Substitutions in a nanobody directed at a nematode RNA recognition motif protein

Our target was an RNA recognition motif domain-containing protein from Ditylenchus destructor.

Target sequence, possibly a single domain: MASIVVDNLSGTVTEDDLREEFSTYGKVTNIRLNNGSATIDFDTFKASQVAIGCMNNQELKGRLVHCHLQSTCNPSHAIH

Starting nanobody, numbered sequentially like the target: EVQLVESGGGVVQPGGSLRLSCAASGSISNIFIMAWYRQAPGKQRELVALIARNGKIYSADSVKGRFTISRVNAKDTVYLQMNSLRPEDTALYYCYMLESTSYSRKHYWGQGTLVTVSS

Predicted starting complex, target first:
Amino acid sequence: MASIVVDNLSGTVTEDDLREEFSTYGKVTNIRLNNGSATIDFDTFKASQVAIGCMNNQELKGRLVHCHLQSTCNPSHAIH
Amino acid sequence: EVQLVESGGGVVQPGGSLRLSCAASGSISNIFIMAWYRQAPGKQRELVALIARNGKIYSADSVKGRFTISRVNAKDTVYLQMNSLRPEDTALYYCYMLESTSYSRKHYWGQGTLVTVSS
Repeated sequence: MASIVVDNLSGTVTEDDLREEFSTYGKVTNIRLNNGSATIDFDTFKASQVAIGCMNNQELKGRLVHCHLQSTCNPSHAIH
Repeated sequence: EVQLVESGGGVVQPGGSLRLSCAASGSISNIFIMAWYRQAPGKQRELVALIARNGKIYSADSVKGRFTISRVNAKDTVYLQMNSLRPEDTALYYCYMLESTSYSRKHYWGQGTLVTVSS
């Protein structure tokens, strides 16, 4: 399981928008949306890699979003 | 309204091959993602393979090396070549396309095509 951070979100982005978009890449287990940023948890590390690969520097509701792995300690990986 | 039309499903023996095709009934101007999902009885729908506008390709670990996603750039068409099929690949396979513009995102789903792998 792995988490990603999505930054530079438009103020119009809702948790439902994020769930709809990021469920494309794998099973989303949790979303925390706060102040133009969101943490999205996936059930697999591969889903998080797919999500970053597809959505980093892409538009969501008119703004380029930035995606990266959450830098918290996970037994497998801590990057970016 | 634009609809996705899948074809190529059917019954095949283990070890066999099938090629799924999906075409939009009209034009989708800004396709960001084309993908195939599948759902077996009693299971959640899972992503099988995805191809993004930027050329990135993802395949689920369970099908890596056996399934290949591809698209035709001049058409709103996506393919899934399925080789070395196994009984556990039996599922309803759905085509998916995501249209994305600066102010609009539209999700298109096909009705599904059944793939049955049995001896």

The complexes were all modeled, so every structure and binding outcome here is a prediction, with nothing measured.

We began with S102N+H107R in CDR3. S102 made a backbone hydrogen bond with target G62, and H107 lay against target E20 and hydrogen-bonded to it. Swapping in the pair left an equally good predicted binder, so the starting design stayed. R107 formed salt bridges with E20 and E21, while N102 only grazed target E59. A gain and a loss may have canceled.

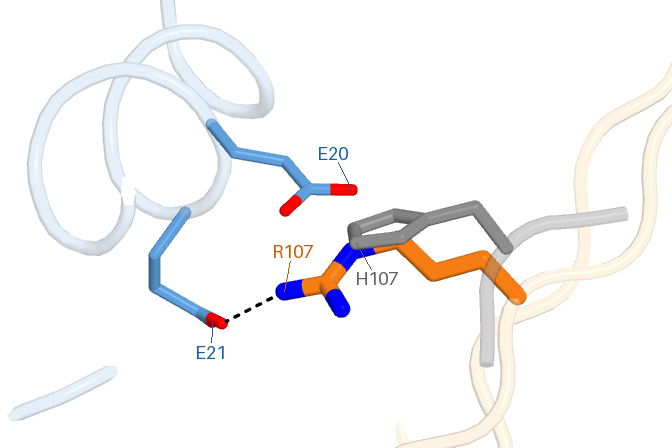
H107R beside target E20 and E21, with the old side chain gray, the new one orange and target residues blue. In every panel, a dashed line is a polar contact in that particular model; only those that persist from model to model count as bonds in the text.

Next came L50I+R105G. L50, in CDR2, rested on target Y25, while R105, in CDR3, formed a salt bridge with target E21 and a hydrogen bond to the E59 backbone. This form performed worse in the predictions than the best design so far. No reliable pose emerged. Losing arginine's reach and charge was a plausible cause, though the isoleucine could also have mattered.

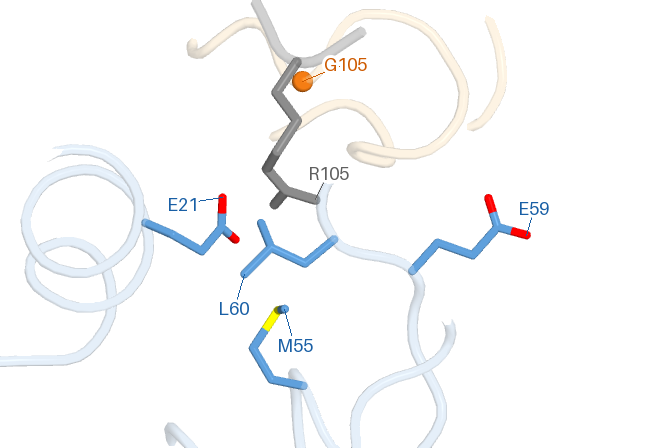
R105G with target E21, M55, E59 and L60.

S100A+S102G changed two CDR3 serines, the first with no steady contact and the second bonded to target G62. Modeling suggested unchanged binding. A100 stayed clear, and G102 made a backbone bond with target K61 instead, something that needs no side chain.

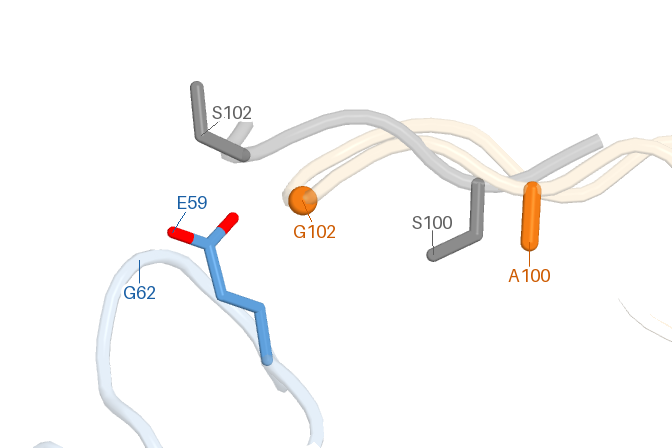
S102G and S100A with target E59 and G62.

K56E reversed the charge of a CDR2 residue lying against target G53. The takeaway was that predicted binding held steady. E56 barely reached G53, so that contact probably contributed little.

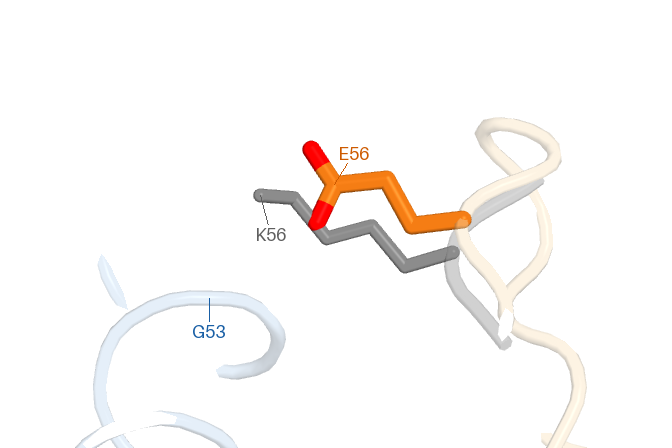
K56E with target G53.

In A52K+T101S+H107R, CDR2's A52 had only brushed target C54, CDR3's T101 had no steady partner, and H107 touched target E20. Swapping these in gave a stronger predicted binder, which became the best design so far. K52 lay against C54 and hydrogen-bonded to the target's G53 backbone, R107 paired with E20 and E21, and S101 remained free. Binder Y58 also gained contact with C54, while binder F32 lost target M55 and binder D61 lost its salt bridge to target K46. The two long, basic side chains seemed suited to their partners, but no single substitution could be credited.

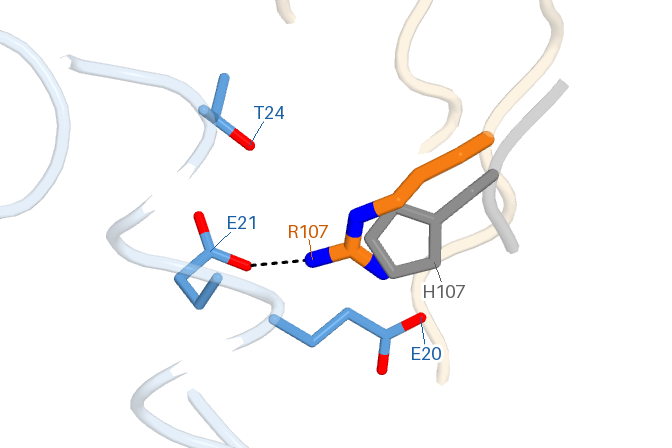
H107R with target E20, E21 and T24.

Y96W enlarged a residue at the base of CDR3 that sat on target T24. This form was predicted to perform worse than the best design so far. W96 still met T24, but binder I33 lost target Y25 and binder Y58 lost target C54. The larger ring may have pushed the surfaces apart.

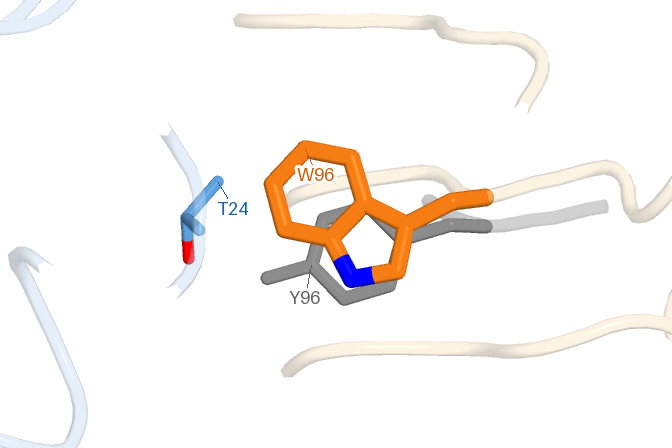
Y96W with target T24.

Then came F32W+K52Y. F32, in CDR1, lay against target C54 and Q58, and K52 touched C54 and the G53 backbone. Modeling suggested far poorer binding. There was no dependable pose, perhaps because two larger rings crowded the same patch.

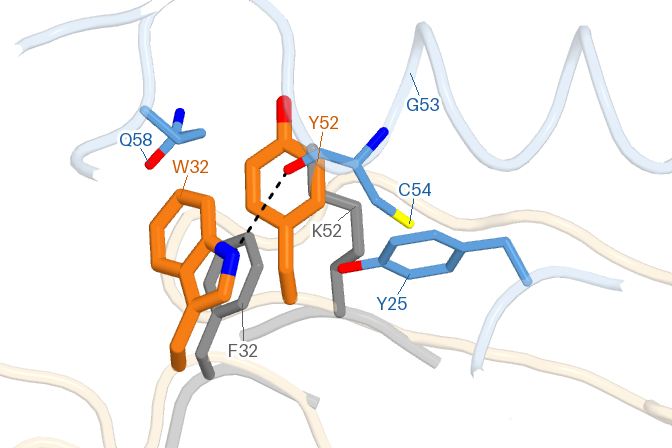
F32W and K52Y with target Y25, G53, C54 and Q58.

F32H put a smaller, polar ring in place of the one on target C54 and Q58. Here, predicted binding held steady. The pose shifted, with H32 hydrogen-bonding to target E21, and binder K52 reaching E21 and Y25. Binder I33 moved from target Y25 and C54 to T24, and binder L50 left C54. New polar contacts apparently offset the lost packing.

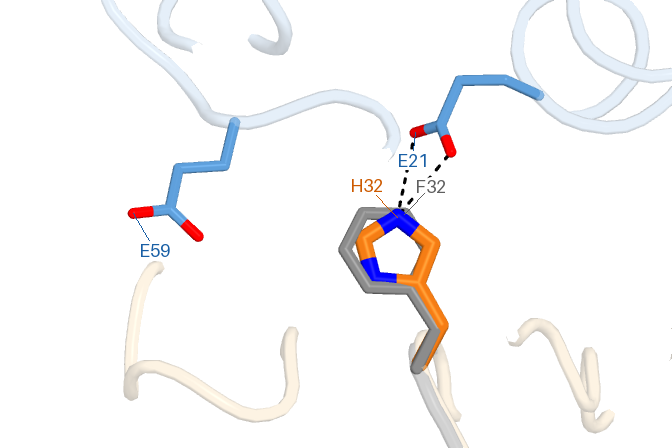
F32H with target E21 and E59, the old binder laid onto the new pose.

F32N+K52L again changed the two residues flanking target C54. Swapping them in left an equally good predicted binder, and neither was kept. N32 only skimmed target C54 and Q58, and L52 only skimmed G53 and C54. Neither the ring nor the lysine's hydrogen bond seemed essential.

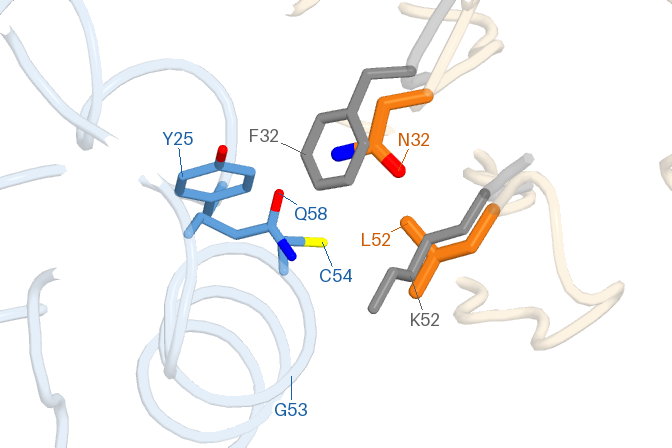
F32N and K52L with target Y25, G53, C54 and Q58.

K52N+Y58F+R107D altered K52 by target G53 and C54, CDR2's Y58 on target V50 and C54, and R107, paired with target E20 and E21. This form performed far worse in the predictions than the best design so far. It found no convincing pose. An aspartate facing two glutamates would likely be repelled, although the other substitutions could have contributed.

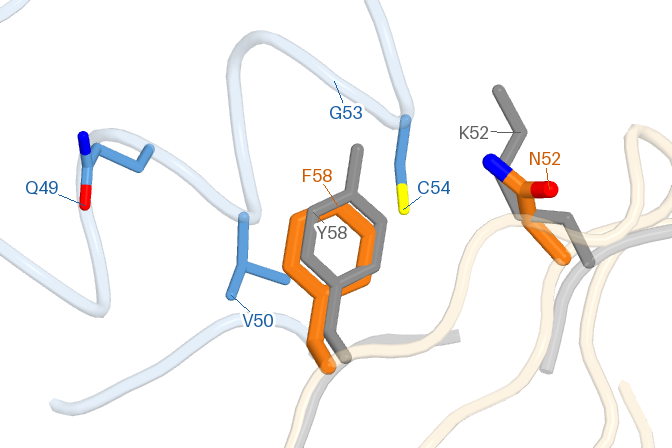
Y58F and K52N with target Q49, V50, G53 and C54.

Y96F removed just the hydroxyl from the ring on target T24. Modeling suggested far better binding, and this mutant became the best design so far. F96 still rested on T24, and binder R107 gained a hydrogen bond to that threonine. The hydroxyl may have been crowding the site, or been buried without a partner.

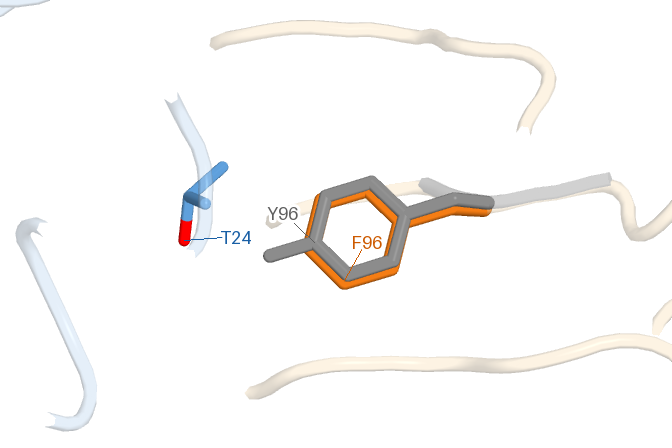
Y96F with target T24.

F32N+F96Y replaced the ring on target C54 and Q58 and restored the hydroxyl by target T24. The takeaway was that predicted binding deteriorated sharply. Y96 kept its contact and N32 barely met Q58. New salt bridges, from binder D61 to target K46 and binder R107 to target E20, did not rescue it. Since N32 had been tolerated earlier alongside L52, the returning hydroxyl was the likelier cause.

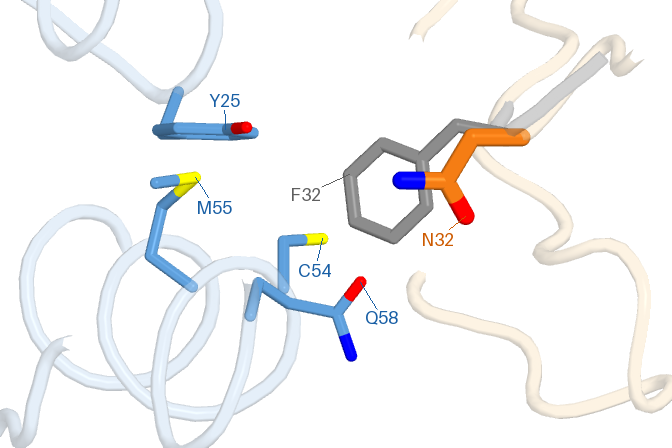
F32N with target Y25, C54, M55 and Q58.

In K52R+Y58K+R107S, the old residues at 52 and 58 covered target V50, G53 and C54, and R107 engaged target E20, E21 and T24. Swapping in all three left a far weaker predicted binder. No trustworthy pose was found. A charge beside nonpolar V50 and the loss of a salt bridge were both reasonable suspects.

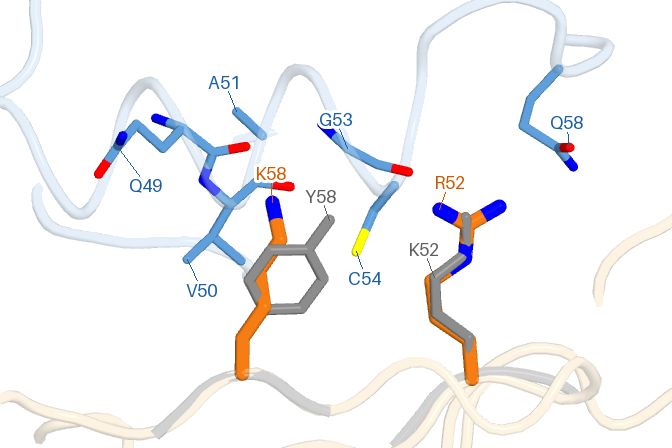
Y58K and K52R with target Q49, V50, A51, G53, C54 and Q58, the mutant laid onto the earlier design's pose.

S102A+R105Q+R107K changed S102, now bonded to target E59 and G62, and both arginines paired with target E21. This form was predicted to perform far worse than the best design so far. Again the pose was uncertain. Glutamine lacks the charge and lysine offers fewer hydrogen bonds, which may have loosened the hold on this acidic patch.

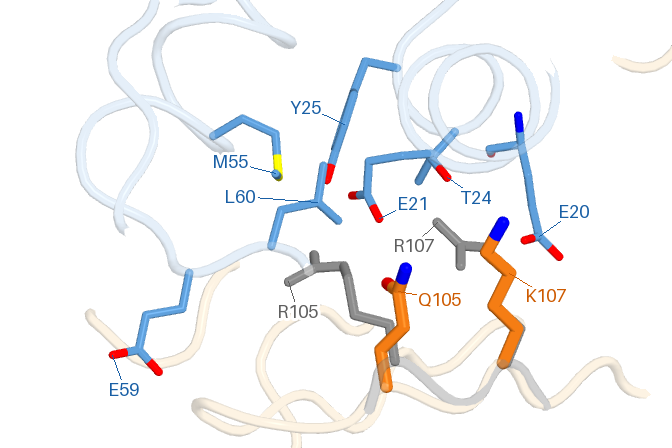
R105Q and R107K with target E20, E21, T24, Y25, M55, E59 and L60, the mutant laid onto the earlier design's pose.

F32T+F96L replaced two rings, one on target C54 and Q58 and the other on target T24. Modeling suggested better binding, making this the best design so far. T32 had no steady contact and L96 barely met T24, but the binder's framework Y37 now packed against T24. Less bulk may have let the framework settle closer, though the two effects could not be separated.

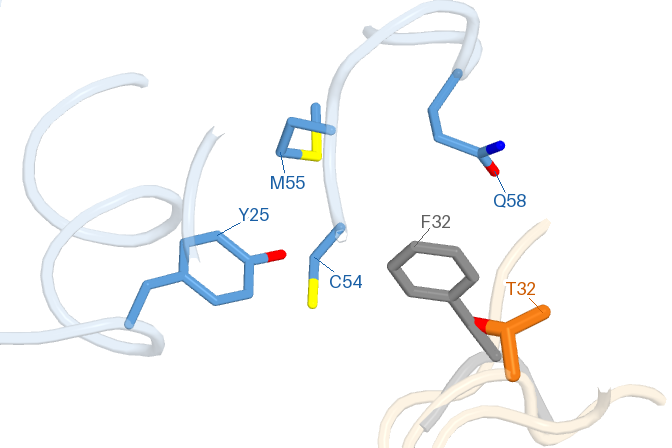
F32T with target Y25, C54, M55 and Q58.

Y58W+S101E changed the ring on target V50 and C54 and a serine that grazed target E59. Here, predicted binding deteriorated sharply. W58 kept both partners and E101 had none, but the pose shifted. Binder I33 lost C54 and binder S102 lost its bond to E59, while CDR2 formed different hydrogen bonds. Extra bulk, or an acid near E59, might have driven the move.

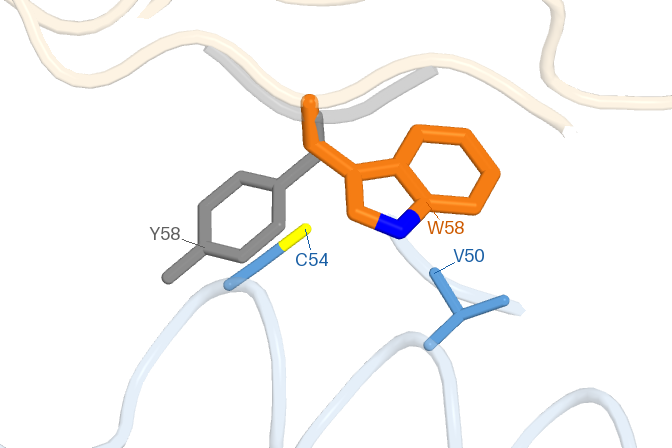
Y58W with target V50 and C54, the old binder laid onto the new pose.

Y58F+R107H altered that same tyrosine on target V50 and C54, and the arginine on target E20, E21 and T24. Swapping in the pair left a far weaker predicted binder. F58 kept V50 but traded C54 for G53, and H107 retained only a hydrogen bond to T24. The lost salt bridge probably mattered, though the missing hydroxyl may have too.

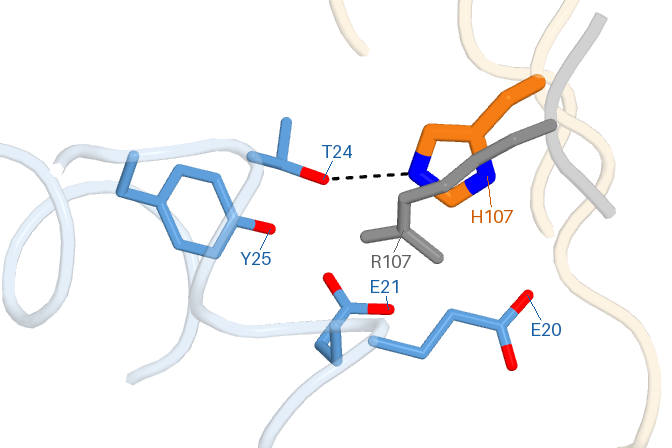
R107H with target E20, E21, T24 and Y25.

The best design overall carried F32T+A52K+Y96L+T101S+H107R. It was predicted to bind far better than the start, with a confidently modeled interface.

Final sequence: EVQLVESGGGVVQPGGSLRLSCAASGSISNITIMAWYRQAPGKQRELVALIKRNGKIYSADSVKGRFTISRVNAKDTVYLQMNSLRPEDTALYYCLMLESSSYSRKRYWGQGTLVTVSS

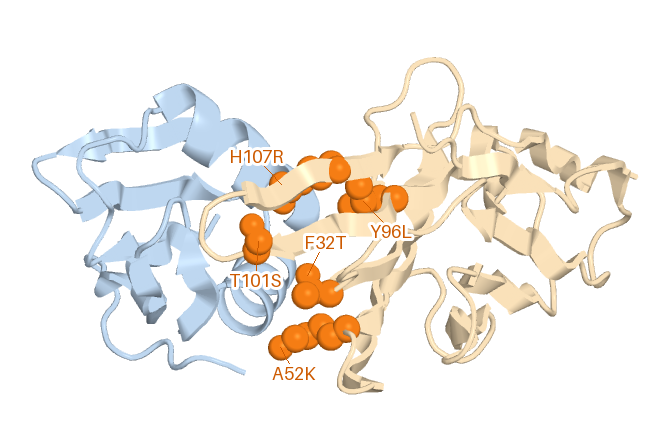
The whole final complex, with the target pale blue, the binder pale orange and the side chains that differ from the start as orange spheres.

So what did this target want? The predictions favored arginines at binder positions 105 and 107, facing the acidic E20 and E21. Every mutant that removed either did worse, though always with other substitutions. Near target T24, they favored a nonpolar residue at binder 96, phenylalanine or, together with T32, leucine, rather than tyrosine or tryptophan.

Target Y25, V50 and C54 were covered by binder I33, L47, L50 and Y58, with Y37 bonding to the T24 backbone and S102 and Y103 meeting the target's E59 to G62 stretch. The predictions favored keeping this packing, including tyrosine at 58, although it was never changed alone. Binder K52 reached the G53 backbone but appeared replaceable, and positions 32, 56 and 100 tolerated change. What the models argued against was added bulk near target T24 and C54, and binder acids facing the target's glutamates.